Fitting a two-helix binding face to a carboxypeptidase regulatory-like domain

A surface that mixes hydrophobic side chains, both kinds of charge and exposed backbone poses a chemical problem: a binder must cover it without leaving polar groups buried and unpaired. Here that surface belongs to a carboxypeptidase regulatory-like domain-containing protein from Gimesia, and the design is a 68-residue minibinder. All structures and binding effects described here are computed predictions, not measurements.

Target: MIRSGLFIGLLSLVLSGCGTQLGDEPSRRVVQGTVIYEEAPITDGLIRFTPLGEQGGPASSAYIKNGTFIIDHKGGVPLGKHRVQVEAYRPVDKKVEDSPMDDGPSTEQYLPDEWNSASTLEIQIEAGQEPHKHEFNLKK

Starting binder: QFTEEEEEVIDLIYQIREYFFRSGGPDEDSLYELRFRIRRIMRAHNIDDDDFDDYVEELIEEIAAAAQ

Computed backbone of the complex, before any changes:
């Protein structure tokens, strides 16, 4: 009687753990929110969260579309304090026809450096089941 | 094979690609803009890895070919 032994083929699904690190993986939280610059939503931009804690970890980034963003891949942003950097893009003027730099990009980054390369903006990501929601109100 | 920083850049490339393809696919200007933004992101992540740089160029070319 060998039919019962062949049902062990269903055990191959028990190896689902092979692709996943179980147990004490670093906790993460989905982060979403809005980004406003000078009272207007950033329609086209990038936001980046860089861990500041001793544990470190990778930066988490998302595209900003119509003033909103979400970071949910890999379960979101690692818990802890992060430095926040924001870039925003707008179309360049309808080109200067005499410009020899006609092959430059079609958009330009327009936020002051204090929101990106010189940013001191920080956020604390705490544990929780619901997405961490935040409104970034940038000025200058 | 790639570092965690490099994997974040790859995910972001796919996010930006979806934005650019909404209007019926990329044209030459939008592909140039994609390259520009990716280079800025790699610099901001301190990625100095020639193998990854080659991979990104191949990925961008595959994106362009798929859009036709």
């Amino acid at each position: 009687m060998i039919r019962s032994g062949l049902f062990i083929g269903l055990l191959s699904l028990v190896l689902s753990g092979c692709g996943t690190q179980l147990g004490d993986e670093p906790s993460r939280r989905v982060v979403q929110g809005t980004v406003i610059y000078e009272e207007a939503p950033i329609t086209d931009g990038l936001i980046r969260f860089t861990p500041l804690g001793e544990q470190g970890g990778p930066a988490s980034s998302a595209y900003i579309k119509n003033g909103t963003f979400i970071i949910d891949h890999k379960g979101g942003v690692p818990l802890g304090k992060h430095r926040v950097q924001v870039e925003a893009y707008r179309p360049v003027d309808k080109k200067v026809e005499d410009s020899p730099m006609d092959d430059g990009p079609s958009t330009e980054q327009y936020l002051p450096d204090e929101w990106n390369s010189a940013s001191t903006l920080e956020i604390q990501i705490e544990a929780g089941q619901e997405p961490h929601k935040h409104e970034f109100n940038l000025k200058k | 094979q790639f570092t965690e920083e490099e994997e974040e850049v790859i995910d972001l490339i796919y996010q930006i690609r979806e934005y650019f393809f909404r209007s019926g696919g990329p044209d030459e200007d939008s592909l140039y803009e994609l390259r520009f933004r990716i280079r800025r992101i790699m610099r901001a992540h301190n990625i100095d890895d020639d193998d990854f740089d080659d991979y990104v160029e191949e990925l961008i070319e595959e994106i362009a070919a798929a859009a036709q």

Each step makes several replacements in the reference, the best binder so far. They carry forward only when the variant becomes the new reference.

The first step puts aspartate in place of Glu33 and glutamine in place of Arg37, both on helix 2. Predicted binding is essentially unchanged, and the reference stays. Asp33 hydrogen-bonds to target Ser106 but loses Thr107. Gln37 gives up the salt bridge to target Asp44 while adding packing against Tyr63, which may compensate.

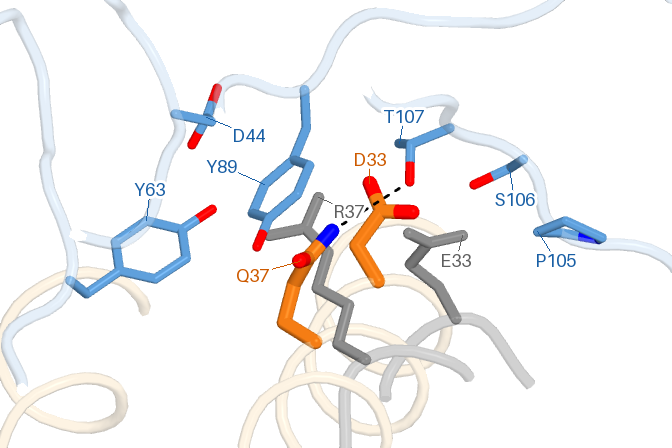
Glutamine for Arg37 and aspartate for Glu33, with old side chains gray, new ones orange, and target residues including Asp44, Tyr63 and Ser106 blue. Dashes in these pictures mark polar contacts in a single prediction; the discussion ignores those that don't recur across predictions.

Next come arginine in place of Glu5, leucine in place of Glu7 and histidine in place of Arg40. The variant shows a loss in predicted affinity and cannot be placed reliably on the target. Removing two salt bridges, Glu7 to target Lys74 and Arg40 to target Glu87, is a plausible cause.

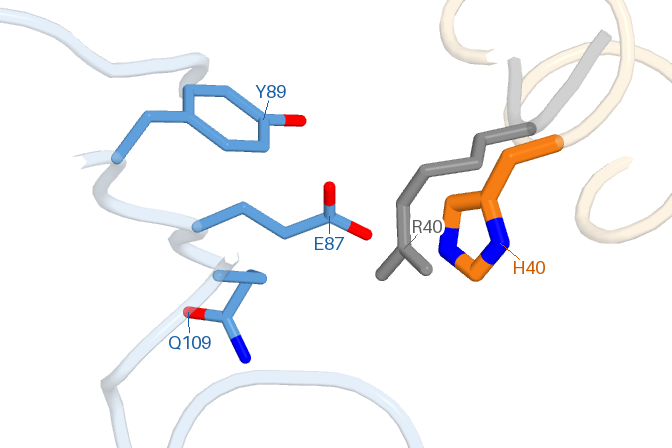
Histidine for Arg40, laid onto the earlier pose, near target Glu87 and Tyr89.

With methionine in place of both Glu4 and Arg37, the target is predicted to be engaged about as well as by the reference, which stays. Met4 rests on target Pro58 as glutamate does. Met37 trades its polar contacts for packing on target Tyr63, much like Gln37.

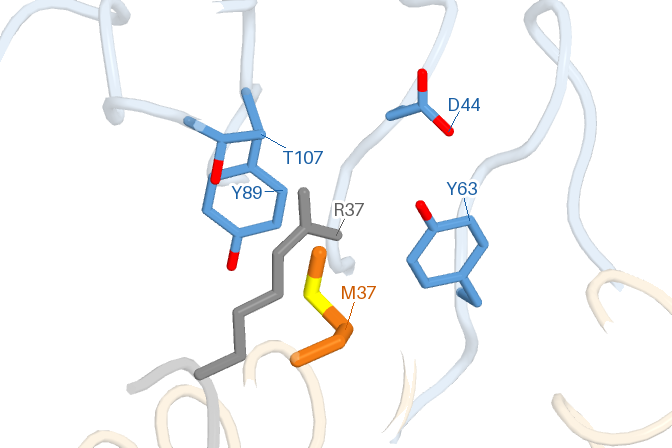
Methionine for Arg37, near target Asp44, Tyr63 and Tyr89.

A variant with lysine in place of Glu5, arginine in place of Leu12 and leucine in place of His45 behaves in the model as a severely compromised binder. No dependable pose emerges. Leu12, on helix 1, lies against target Leu46, Ser61 and Ala62, where a long, charged side chain probably fits badly, although its effect is not isolated.

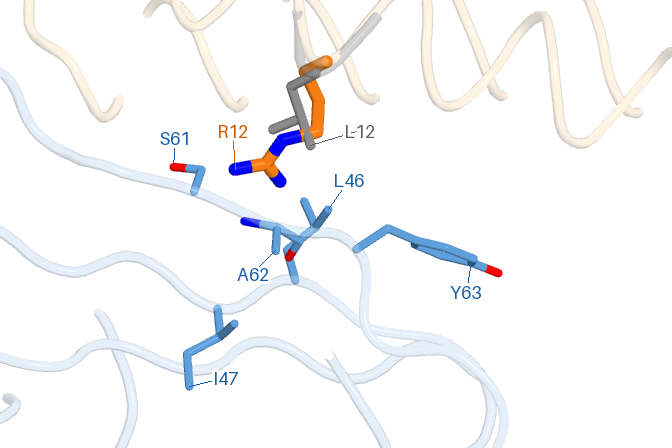
Arginine for Leu12, laid onto the earlier pose, near target Leu46, Ser61 and Ala62.

Isoleucine in place of Gln15 with glutamine in place of Glu33 looks, by prediction, like a worse binder than the reference. Its placement is uncertain, but isoleucine cannot reproduce the hydrogen bond from Gln15 to the backbone of target Tyr63. Gln33 may also alter the bonds to target Ser106 and Thr107.

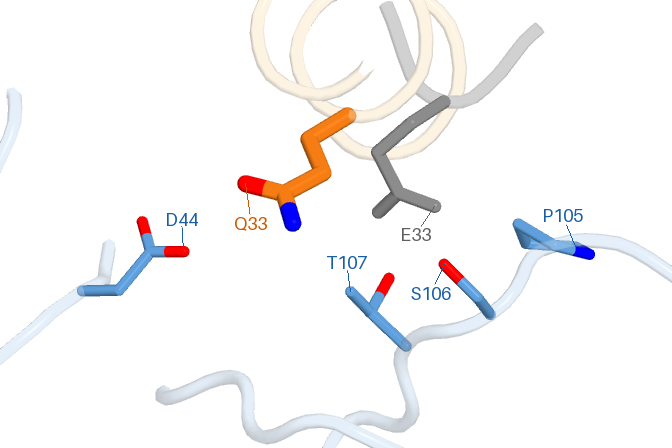
Glutamine for Glu33, near target Ser106 and Thr107.

Judged against the reference, tyrosine in place of Asp11 with asparagine in place of Arg40 confers no clear change in predicted binding, and neither is kept. Tyr11 maintains contact with target His73. Asn40 loses the bridge to target Glu87, suggesting that this pairing is dispensable or offset here.

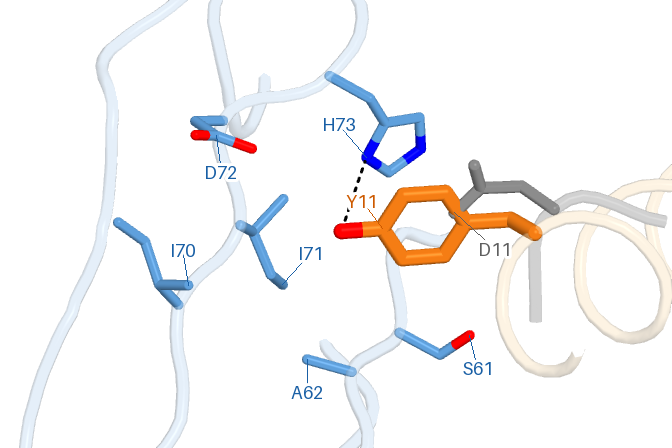
Tyrosine for Asp11, near target Ile70 and His73.

Another step puts glutamine in place of Arg40, phenylalanine in place of Ala44 and asparagine in place of His45. Predicted binding improves, making this the new reference. Where Ala44 only grazes target Arg48, Phe44 spreads across target Leu46, Ile47, Arg48, Gln85 and Glu87. An aromatic ring can pack against the carbon stems of polar side chains as well as against leucine.

The pose also shifts. Gln40 meets target Tyr89 and hydrogen-bonds to Thr107, Asn45 bonds to target Ser61, and binder Arg43 takes over the bridge to target Glu87. The ring is an appealing explanation, but the gain belongs to the replacements together.

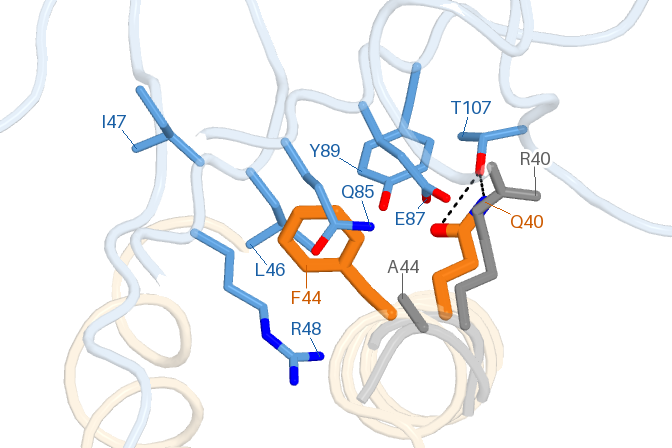
Phenylalanine for Ala44 and glutamine for Arg40, with the old binder laid onto the new pose, near target Leu46, Arg48 and Tyr89.

Leucine in place of Glu8, asparagine in place of Arg37 and lysine in place of Arg43 bring a loss in computed affinity. Each removes a salt bridge, to target Lys74, Asp44 and Glu87 respectively, and Leu8 also forfeits a hydrogen bond to target His73. Lys43 keeps the charge but finds no stable partner, perhaps for lack of arginine's reach.

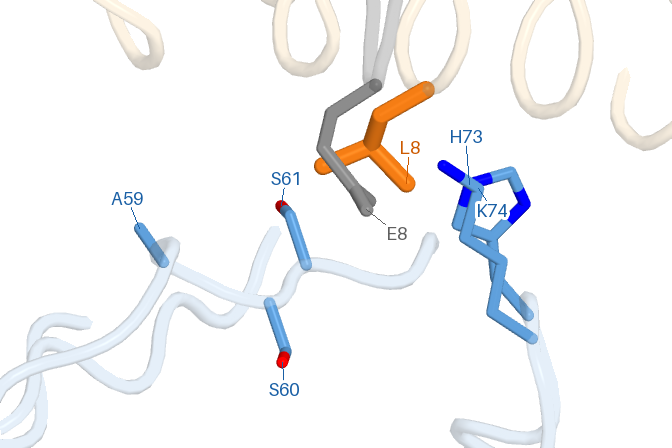
Leucine for Glu8, near target Ser60, His73 and Lys74.

With alanine in place of Arg37, threonine in place of Gln40 and tyrosine in place of Ile41, modelled engagement is far worse than the reference's. The pose is unresolved. The shorter side chains may no longer reach target Asp44 and Tyr89, while tyrosine may crowd target Leu46.

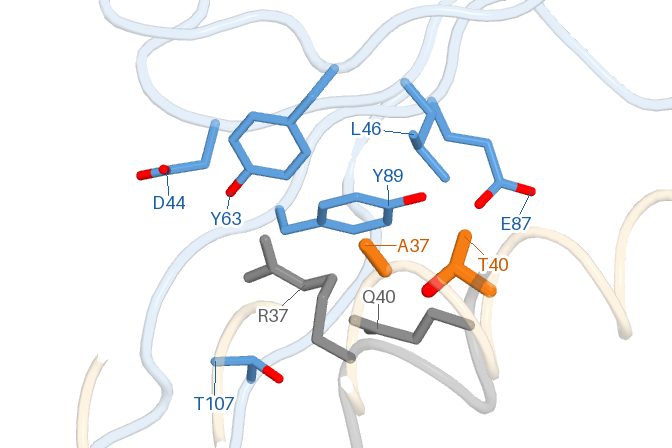
Alanine for Arg37 and threonine for Gln40, near target Asp44, Tyr89 and Thr107.

The variant with tryptophan in place of Tyr19, serine in place of Phe36 and aspartate in place of Asn45 is predicted to behave as a much poorer binder. Without a trustworthy pose, the causes are guesses. Tryptophan may be too bulky beside target Tyr63 and Lys65, serine offers target Pro105 little surface, and aspartate brings charge to a neutral hydrogen bond with target Ser61.

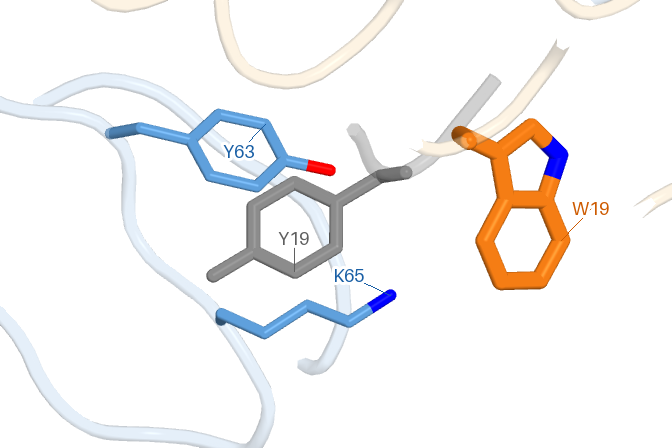
Tryptophan for Tyr19, laid onto the earlier pose, near target Tyr63 and Lys65.

Histidine in place of Asp11 with valine in place of Leu31 looks like a better binder in the prediction, and becomes the reference. Asp11 only brushes target His73 in the shifted pose, whereas His11 packs against it, plausibly helped by its flat ring. Neither residue at binder position 31 makes lasting target contact, though valine could act indirectly.

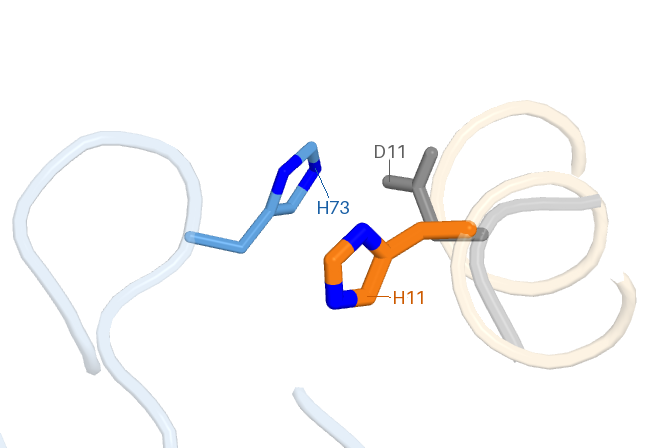
Histidine for Asp11, beside target His73.

Against this reference, tyrosine in place of Glu5, isoleucine in place of Gln40 and histidine in place of Arg43 confer greatly diminished predicted binding. The model settles on no pose. The likely casualties are the salt bridges from Glu5 to target Arg48 and from Arg43 to target Glu87.

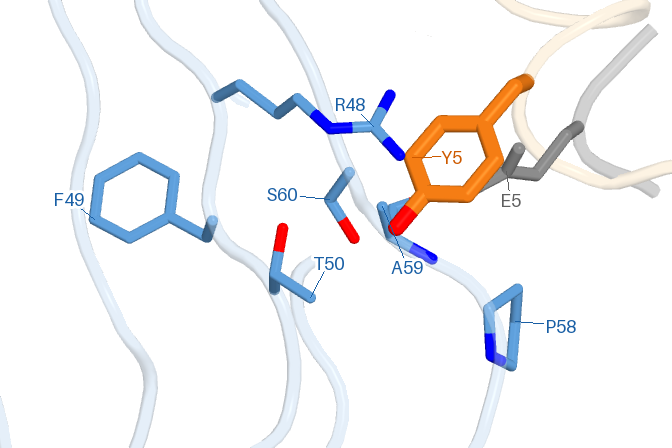
Tyrosine for Glu5, laid onto the earlier pose, near target Arg48 and Ala59.

The next step puts tryptophan in place of Phe36, serine in place of Gln40 and phenylalanine in place of Ile41. Predicted binding is impaired. The larger side chains still touch target Pro105 and Leu46, but Ser40 falls short of target Tyr89. Binder Phe44 also loses target Ile47 and Val86, hinting that nearby bulk disturbs its seating.

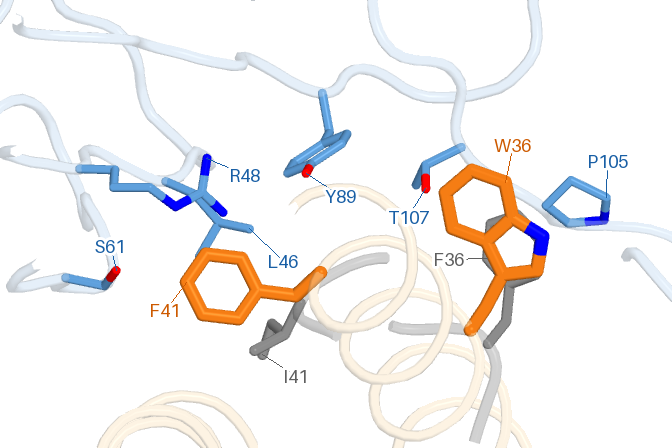
Tryptophan for Phe36 and phenylalanine for Ile41, near target Pro105, Leu46 and Ser61.

Aspartate in place of Glu4, methionine in place of Glu33 and glutamate in place of Arg43 give a loss in predicted affinity. Asp4 keeps contact with target Pro58, while Met33 exchanges hydrogen bonds to target Ser106 for packing on Thr107. Glu43 loses the bridge to target Glu87, which may now repel it.

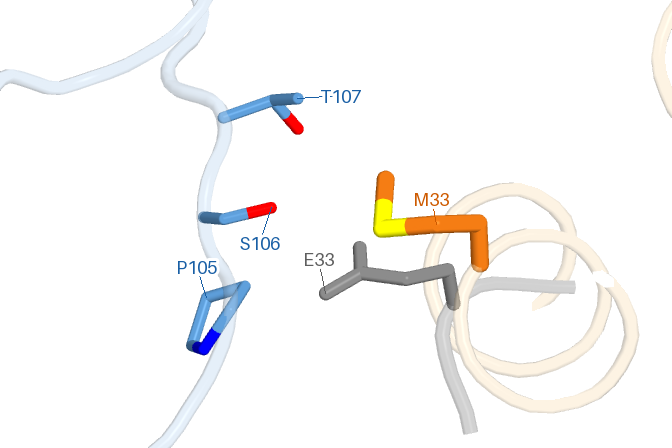
Methionine for Glu33, near target Ser106 and Thr107.

With tyrosine in place of both Phe36 and Phe44, the target is predicted to be engaged far worse than by the reference. Tyr36 still lies on target Pro105. Tyr44 gains a hydrogen bond to target Gln85 but leaves Leu46, Ile47, Val86 and Glu87, and binder Gln40 and Asn45 lose contacts too. Accommodating that hydroxyl seems to cost more than its bond repays.

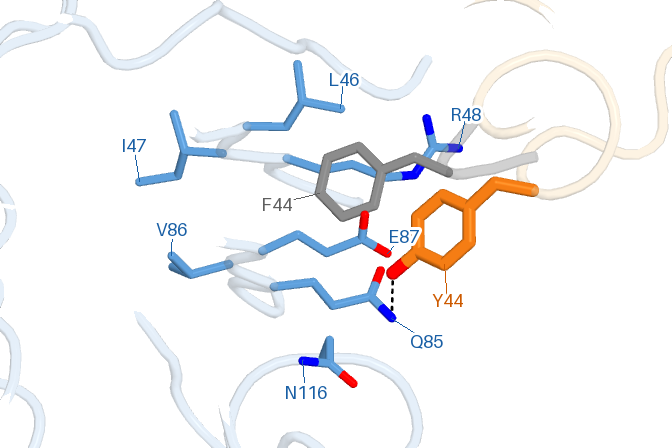
Tyrosine for Phe44, near target Leu46, Arg48 and Gln85.

A variant with asparagine in place of Phe44 and glutamate in place of the binder's loop residue Asn46 behaves computationally as a badly compromised binder. It has no reliable pose. Asn46 scarcely meets target Arg48, so losing the broad packing of Phe44 is the likelier cause.

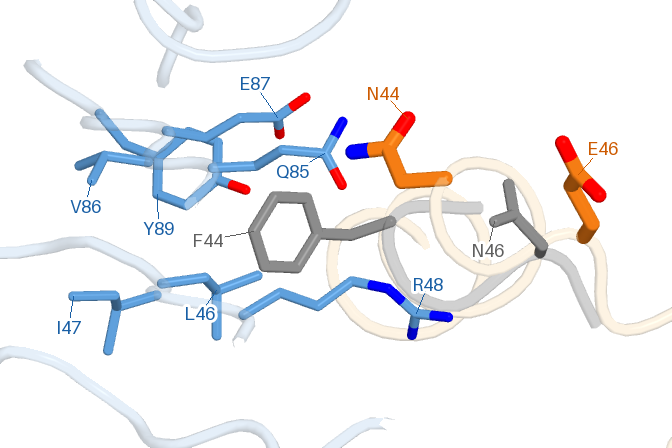
Asparagine for Phe44 and glutamate for Asn46, laid onto the earlier pose, near target Leu46, Arg48 and Glu87.

Judged against the reference, aspartate in place of Glu5, glutamine in place of Glu6 and lysine in place of Arg37 confer improved predicted binding, and all carry forward. Lys37 preserves the bridge to target Asp44 while moving its packing from Tyr89 to Tyr63, and binder Gln40 regains its bond to target Thr107. Yet Asp5 loses the bridge to target Arg48 and Gln6 has no regular partner, so the contacts explain the gain only partly.

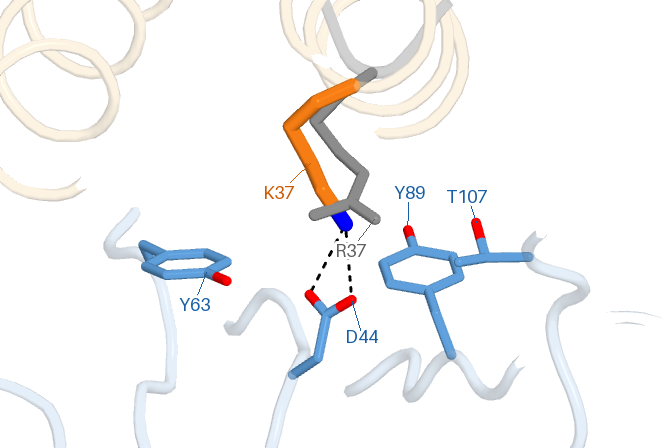
Lysine for Arg37, near target Asp44, Tyr63 and Tyr89.

Then come aspartate in place of Glu4 and methionine in place of Phe36. Predicted binding improves, and both are kept. Asp4 stays on target Pro58, while Met36 leaves target Pro105 and Thr107 and merely skims Ser106. Target Arg48 gains a salt bridge to binder Asp5 but loses its bond to the backbone of binder Phe44. These mixed changes do not clearly explain the result.

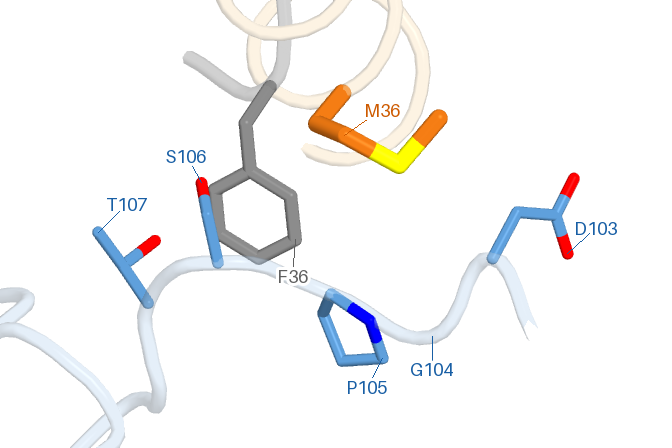
Methionine for Phe36, near target Pro105, Ser106 and Thr107.

This variant is the best overall, predicted to bind far better than the start and with a confidently modelled interface. It carries Asp4, Asp5, Gln6, His11, Val31, Met36, Lys37, Gln40, Phe44 and Asn45.

Final binder: QFTDDQEEVIHLIYQIREYFFRSGGPDEDSVYELRMKIRQIMRFNNIDDDDFDDYVEELIEEIAAAAQ

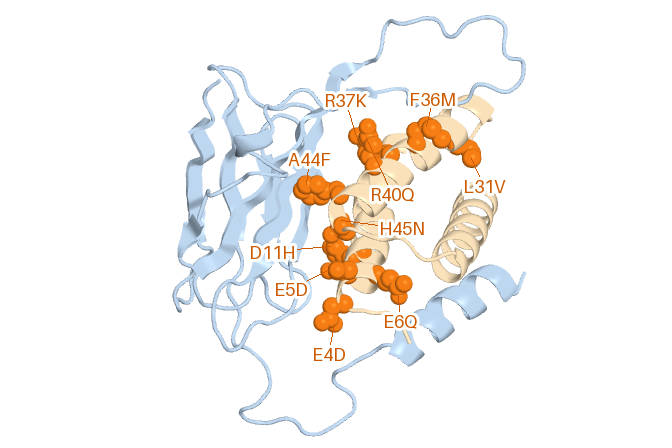
The final complex, with the target pale blue, the binder pale orange, and side chains that differ from the start as orange spheres.

The predictions favor a hydrophobic center on the target's strands: phenylalanine at binder position 44 over target Leu46 and its neighbors, supported by aliphatic residues at binder positions 12 and 41. Around it they favor matched charges, with acids at binder positions 5, 7 and 8 facing target Arg48, Lys74 and His73, lysine at 37 facing target Asp44, and arginine at 43 facing target Glu87. Neutral amides at binder positions 15, 40 and 45 supply hydrogen bonds, and rings at 11 and 19 cover target His73 and Tyr63. Binder position 36 need not be aromatic.

They disfavor polar groups at binder position 44, charge at 12, large rings at 41 and any tested departure from arginine at 43. Because every step combines replacements, each of these preferences remains an inference.